# Mutating a nanobody against a glutaredoxin-like protein

The target is a glutaredoxin-like protein from Saccharomycetaceae: MIQRVFSRSIHYSRPAQNLNNVRLTLFSKANCGLCTKAKTVLSSVLEEDKYKDKVQLNLIDIDSPNNKEWWDKYCFDIPVLHIENNKSGEISKIFHKMTESEVKDGIHEME

The starting nanobody, numbered sequentially along its chain, is: QLQLVESGGGLVQAGGSMRLSCAASGTISDYAMGWHRQAPGKQRELVARIVDGDTIYDDSVKGRFTISRDNTKNTVYLQMNSLKVEDTAVYYCAASEGTRFFSSRRYKYWGQGTQVTVSS

Predicted structure:
Amino acid sequence: MIQRVFSRSIHYSRPAQNLNNVRLTLFSKANCGLCTKAKTVLSSVLEEDKYKDKVQLNLIDIDSPNNKEWWDKYCFDIPVLHIENNKSGEISKIFHKMTESEVKDGIHEME
Amino acid sequence: QLQLVESGGGLVQAGGSMRLSCAASGTISDYAMGWHRQAPGKQRELVARIVDGDTIYDDSVKGRFTISRDNTKNTVYLQMNSLKVEDTAVYYCAASEGTRFFSSRRYKYWGQGTQVTVSS
């Protein structure tokens, strides 16, 4: 229903135009309680109509053999969230714990 | 309005140690407190932050620097060990209202800075 309202309404000139420039990457591993909590927070944010299908989330398991560089960087600091503007390459980072409000604030700073 | 004053900077030989202190004019327990540095010609960068006892460090200082906080004294510390010439910078204490972001741009209250110079 929201999508139909967007197609019918001109109440916002550019409310979500910059969101497709924002990419999220969560660095995590299995058997990590804080990582599970972070995934729950991110899932809740990205289920909201404003963000759904607009903000991309990538999950990286740092214990995967192909991710040695990320293990070297973050093994003692997981979970780590990167919030990236794809055009500028600017990255904002949140470590360990995050709230929905913090994630949304980071997304809007990067759009 | 929180006021912050850094102390403890100076000249030190490479390989040496130094401890910086940051005295706050009020209660710091609800703030994210960070140590930042700015080398000549470079952007200011966050090197260590502490919030609710949770600490994070920039890769360039991990294992060498330790941030800590004494909420009863409203004071934040940076213990710097194994100092390198590239650690030479003005060091700033700063406070942010509870955010866990690792970015200097999120810090609202700033000290005046203290010079740290590491000689070879």

All structures and effects described here are computed predictions, and real binding may differ.

1. With Ile56Phe, predicted binding weakens sharply. In the starting design, our first reference, this CDR2 isoleucine rests against the target's Asp77, Phe95 and His96. With phenylalanine, the nanobody can no longer be placed reliably on the target. A rigid aromatic ring may be too large for the space, and the mutation is dropped.

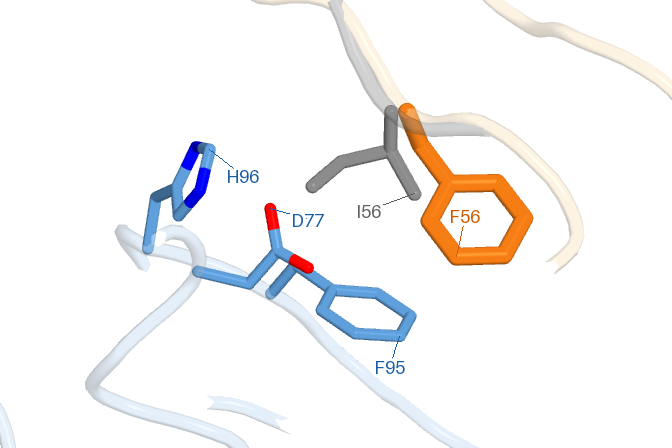
Ile56Phe laid onto the reference pose, with the old side chain gray, the new one orange and target residues Asp77, Phe95 and His96 blue. Only one of the repeated predictions is pictured each time, with dashes for its possible hydrogen bonds; a bond that most other predictions lack is treated as absent in the text.

2. By the model's reckoning, the Gly98Thr variant is about as good a binder as the reference. Glycine and threonine at this CDR3 position both only graze the target's Glu102, so the added side chain finds nothing new to hold. Gly98 stays.

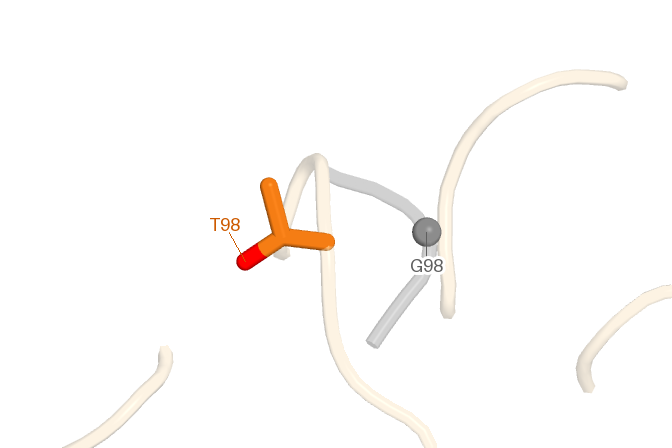
Gly98Thr, with no target residue near enough to draw.

3. With Ile56Val in place, binding is predicted to be stronger than for the reference. Valine keeps isoleucine's branched, hydrophobic character but is one carbon smaller. It still leans on the target's Phe95 while letting go of Asp77 and His96. Fewer contacts can evidently be better, perhaps because the larger side chain crowds this spot. This variant becomes the reference.

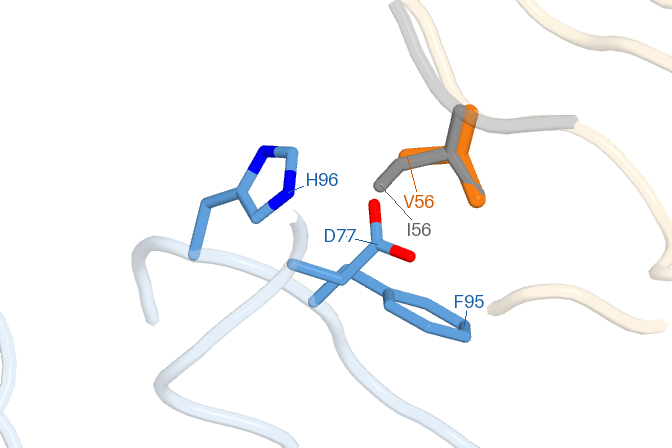
Ile56Val beside the target's Asp77, Phe95 and His96.

4. With Arg49Leu and Arg100Trp together, modelled binding weakens. In CDR2, Leu49 loses the arginine's faint contact with the target's Phe95. In CDR3, Arg100 lies against the like-charged target Lys97 and makes a backbone hydrogen bond to Glu102; tryptophan spreads over Phe95, His96 and Lys97 but lacks that bond. Elsewhere, the nanobody's Phe101 gains contact with target Ile83, while its Asp54 loses a hydrogen bond to His96 and its Arg105 a salt bridge to Glu109. The polar losses may outweigh the new packing, though neither mutation can be blamed alone. Both are dropped.

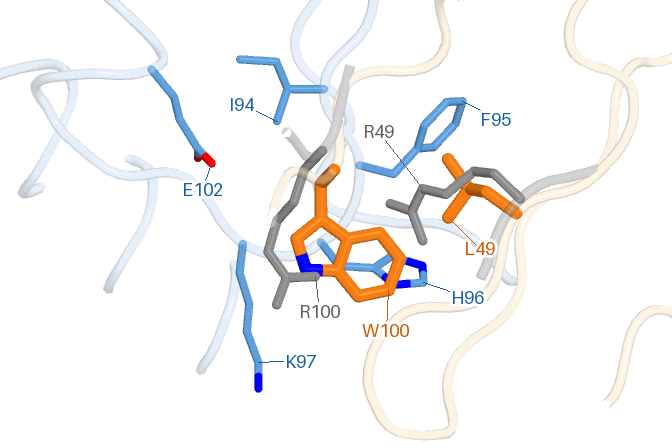
Arg100Trp and Arg49Leu with the target's Ile94, Phe95, His96, Lys97 and Glu102.

5. The model rates the Thr55Pro variant about level with the reference. Proline removes a hydroxyl and restricts the CDR2 backbone, yet it skims the target's His96 just as threonine does. The change seems tolerated but is not kept.

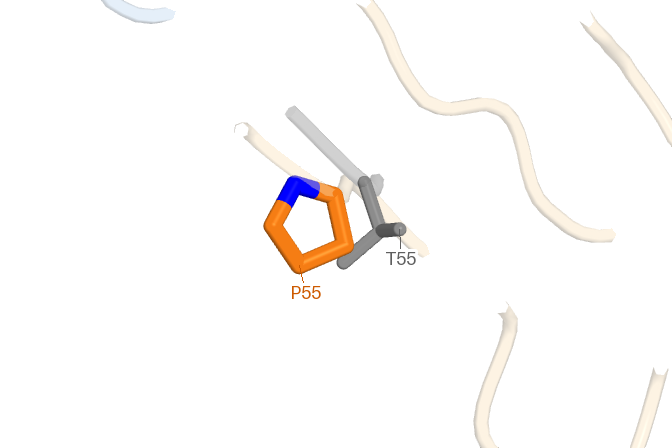
Thr55Pro, with no target residue within drawing range.

6. With Val56Lys in place, expected binding is far weaker than for the reference. Valine's hydrophobic contact with the target's Phe95 gives way to a complex with no dependable arrangement. Although target Asp77 is nearby and might seem a good partner for lysine, a long, charged side chain apparently fits poorly here. Val56 stays.

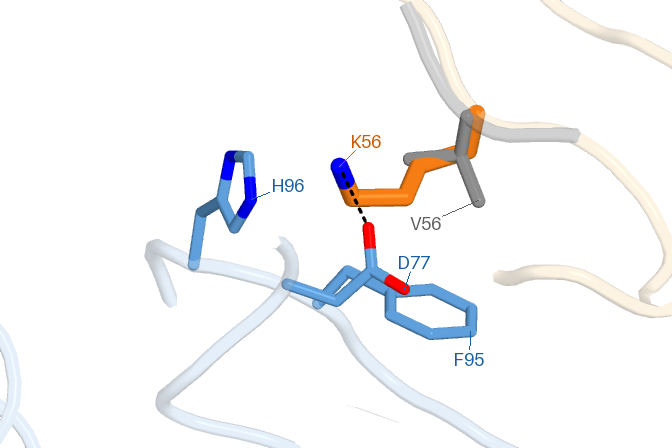
Val56Lys near the target's Asp77, Phe95 and His96.

7. With Asp54Glu and Gly98Ser, computed binding weakens. The longer glutamate in CDR2 preserves aspartate's hydrogen bond and packing with the target's His96, and adds a salt bridge to Lys97. Ser98, like glycine, only brushes target Glu102. These contacts do not explain the decline, and the two effects cannot be separated. Neither mutation is kept.

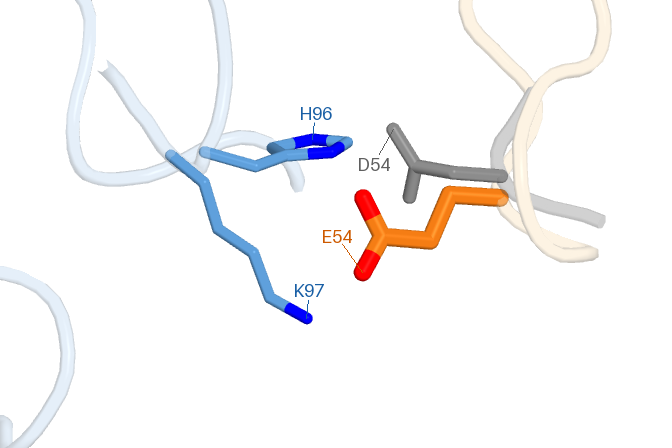
Asp54Glu with the target's His96 and Lys97.

8. By the model's reckoning, the Arg106Asn variant is a weaker binder than the reference. This CDR3 arginine forms salt bridges with Asp105 and Glu109 on a target helix, whereas the shorter, neutral asparagine manages only a hydrogen bond to Glu109. The acidic patch probably favors both reach and positive charge, and Arg106 stays.

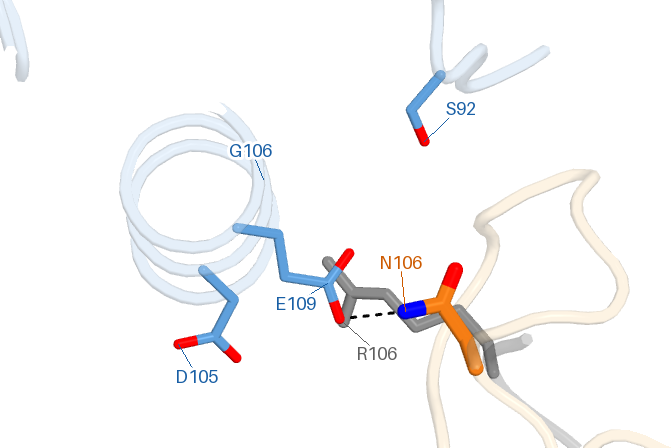
Arg106Asn with the target's Ser92, Asp105, Gly106 and Glu109.

9. With Asp30Lys and Met33Val in place, predicted binding is stronger than for the reference. Neither CDR1 position has a consistent target contact before or after, so the interface offers no direct explanation. A more positive overall charge or altered packing within the nanobody might help, but neither mutation can take the credit alone. Both enter the reference.

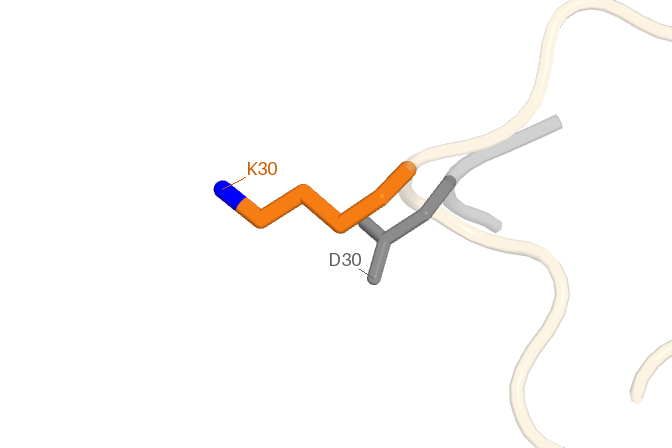
Asp30Lys, with no target residue close enough to show.

10. With Phe101Ile, modelled binding improves. The CDR3 phenylalanine lies against the target's Ile83, Ser92, Ile94, Glu102 and Gly106, where strand and helix meet. Isoleucine settles onto Ile94 and Asp105, and the nanobody's neighboring Phe102 gains contact with target Lys93. A smaller hydrophobic side chain may let the loop sit more comfortably along the strand. Ile101 is carried forward.

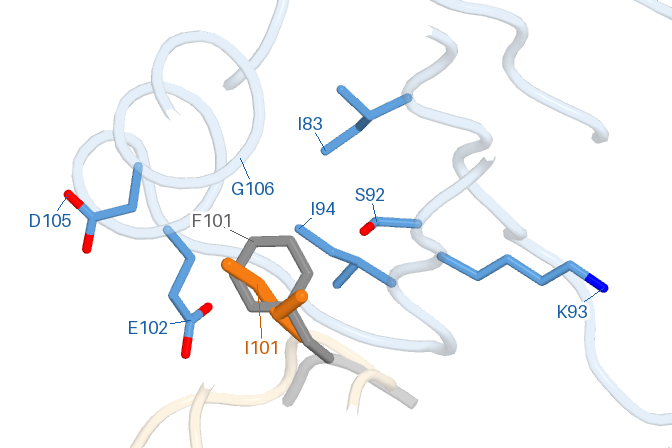
Phe101Ile among the target's Ile83, Ser92, Lys93, Ile94, Glu102, Asp105 and Gly106.

11. The model makes the Arg49Ala variant a much weaker binder than the reference. Arginine has only a glancing contact with the target's Phe95, and alanine has no lasting one, which seems too little to explain so large a drop. Since the variant containing Arg49Leu also fares worse, arginine may help support the nanobody's binding surface. Arg49 stays.

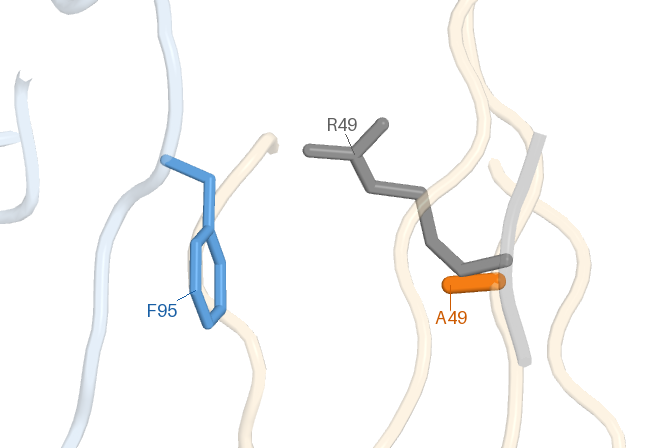
Arg49Ala and the target's Phe95.

12. With Gly98Arg in place, binding is expected to be stronger than for the reference. Glycine's faint contact with target Glu102 disappears, and arginine finds no regular partner, so contacts do not account for the gain. Longer-range attraction to the acidic helix is one possibility, consistent with uncharged threonine making no difference. Arg98 joins the reference.

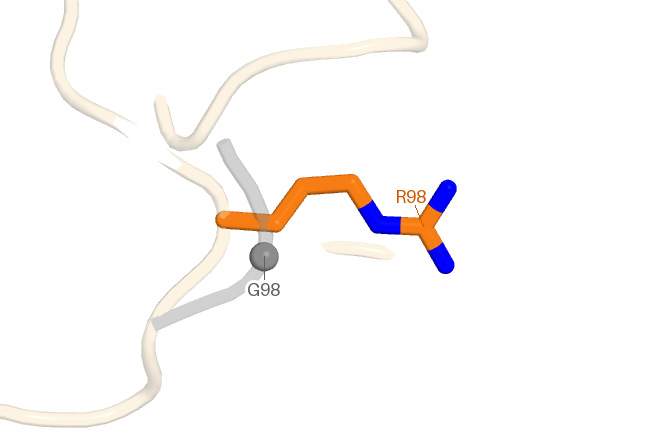
Gly98Arg, with no target residue near enough to draw.

13. With Gly53Asp and Thr99Gly, predicted binding falls steeply. Position 53 in CDR2 makes no persistent target contact in either form, and position 99 in CDR3 only brushes target Glu102 in both. The contacts leave the loss unexplained, although adding or removing glycine can change the shapes a loop prefers. The pair is discarded.

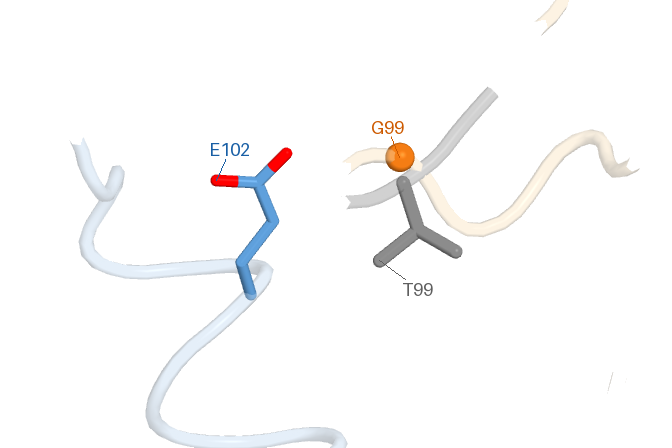
Thr99Gly beside the target's Glu102.

14. By the model's reckoning, the Arg100Glu variant binds far more weakly than the reference. In the current reference, Arg100 lies against the target's Lys97 and Glu102, making both a salt bridge and a backbone hydrogen bond to the latter. Glutamate keeps the hydrogen bond and packing with Glu102 but loses the salt bridge and the Lys97 contact. The nanobody's Arg106 also loses its packing against target Glu109. Repulsion from the acidic helix is a likely cause, and Arg100 stays.

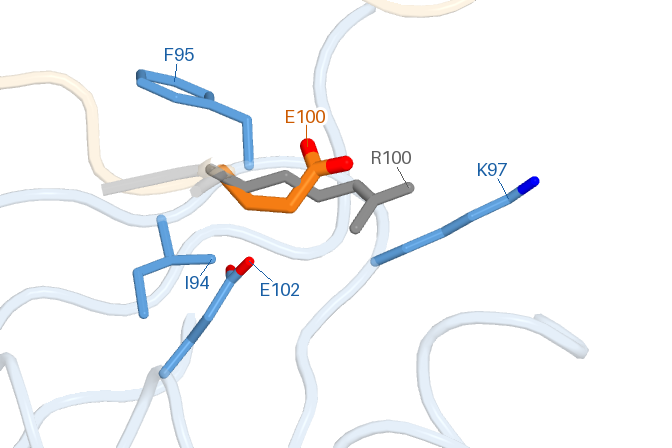
Arg100Glu with the target's Ile94, Phe95, Lys97 and Glu102.

15. With Gly53Asp alone in place, computed binding is about the same as for the reference. Neither residue engages the target, and the mutation is not kept. This points to Thr99Gly, alone or in combination, as the source of the steep loss in variant 13, perhaps because glycine makes CDR3 too flexible.

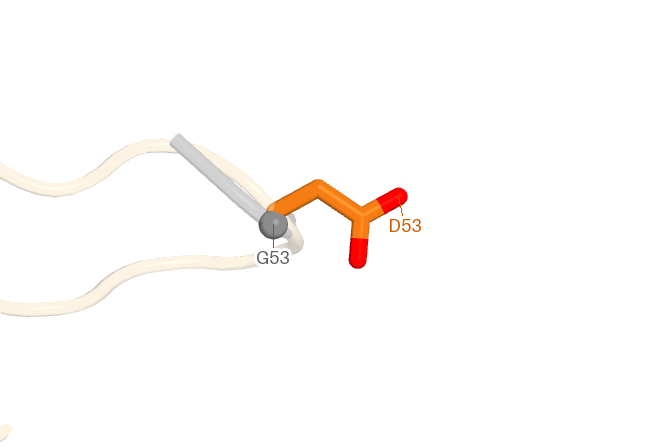
Gly53Asp, with no target residue within drawing range.

16. With Val56Ile, predicted binding weakens. Restoring the original isoleucine keeps the contact with target Phe95 and regains one with His96, yet the extra carbon again brings a cost. The preference for valine holds despite the intervening mutations, which supports the idea of a tight space. Val56 stays.

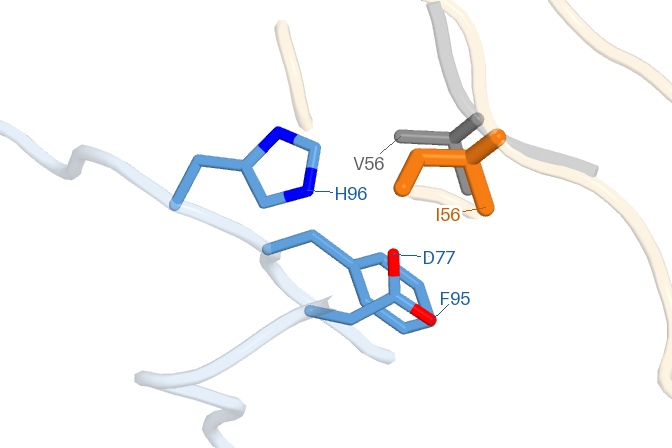
Val56Ile beside the target's Asp77, Phe95 and His96.

17. The model judges the Ser103Pro variant about as good a binder as the reference. In CDR3, proline turns serine's light touch on target Ser92 into closer packing. However, the nanobody's Phe102 and Arg106 lose their packing against target Lys93 and Glu109, respectively. The gain and losses may cancel, and Ser103 is retained.

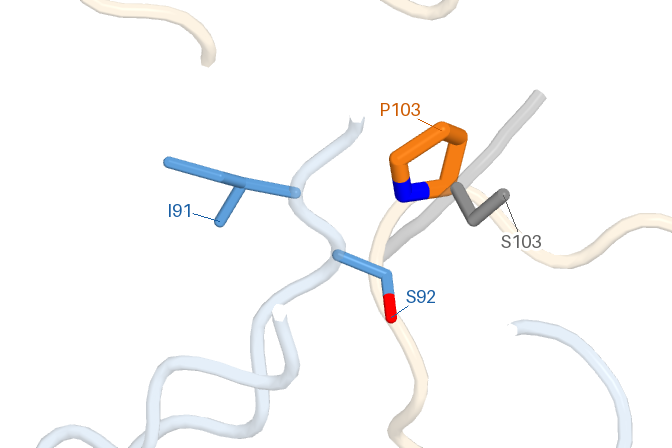
Ser103Pro with the target's Ile91 and Ser92.

18. With Thr99Ser in place, modelled binding is stronger than for the reference. Both residues merely graze target Glu102, so the contacts reveal no cause. Serine keeps the hydroxyl and sheds a methyl group, which might ease the loop's fit without making it as loose as glycine would. This variant becomes the reference.

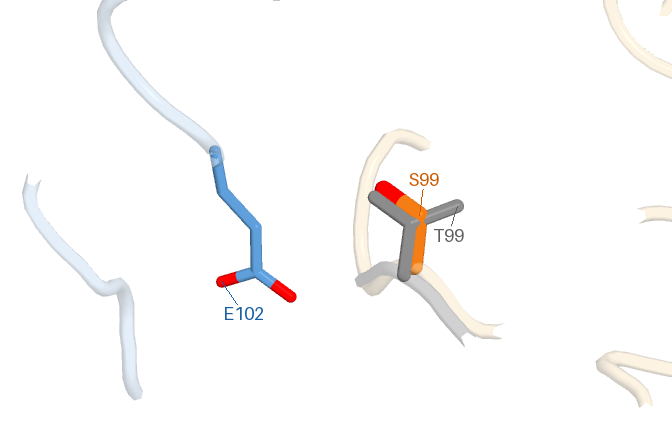
Thr99Ser beside the target's Glu102.

19. With Thr55Pro on this newer reference, predicted binding holds steady. Position 55 again only skims the target's His96 in either form. The nanobody's Ile101 picks up a contact with target Glu102, but no clear benefit follows, and Thr55 stays.

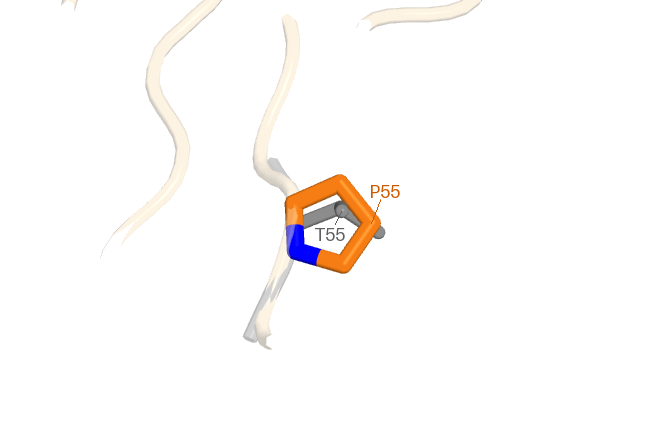
Thr55Pro, with no target residue close enough to show.

The best design overall is variant 18, which carries Asp30Lys, Met33Val, Ile56Val, Gly98Arg, Thr99Ser and Phe101Ile. Its interface is confidently modelled, and it is predicted to bind far better than the starting nanobody.

Its sequence is: QLQLVESGGGLVQAGGSMRLSCAASGTISKYAVGWHRQAPGKQRELVARIVDGDTVYDDSVKGRFTISRDNTKNTVYLQMNSLKVEDTAVYYCAASERSRIFSSRRYKYWGQGTQVTVSS

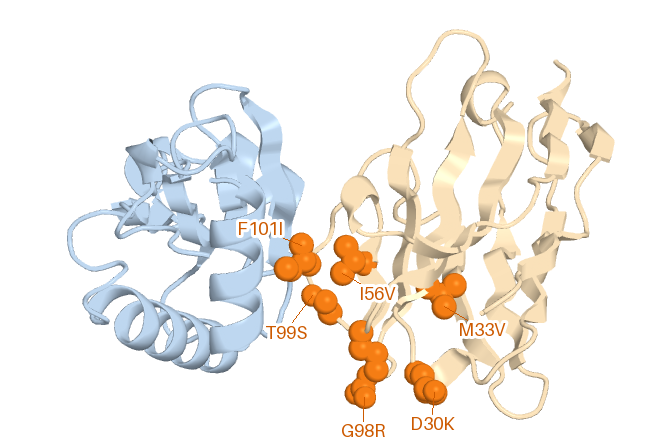
The final complex, with the target pale blue, the nanobody pale orange and side chains that differ from the start as orange spheres.

For this target, the predictions favor compact hydrophobic side chains against the strand that carries Ile94 and Phe95. On the nanobody, that means isoleucine over phenylalanine at 101 and valine at 56, where isoleucine fares worse and phenylalanine or lysine far worse. The nanobody's Phe102 rests against target Lys93 and Phe95 and pairs its backbone with that of Lys93.

Toward the target's acidic helix, they favor long, positive side chains. The nanobody's Arg100 meets Glu102, its Arg106 forms a salt bridge with Glu109, and its Arg105 links the Glu109 backbone with Glu90 on the strand. Other polar contacts join the nanobody's Asp54 to target His96, and its framework residues Asp59 and Lys62 to target Lys73 and Asp77. Nanobody positions 59, 62, 102 and 105 are never varied, so their roles rest on modelled contacts alone.

Nanobody positions with little direct contact matter too. The predictions favor arginine at 49 and 98, serine at 99, and Lys30 with Val33 as a pair. They argue against an acid at 100, asparagine in place of Arg106 and probably glycine at 99. Extra contact alone is a poor guide here: at both 56 and 101, the favored side chain is the one that touches less of the target.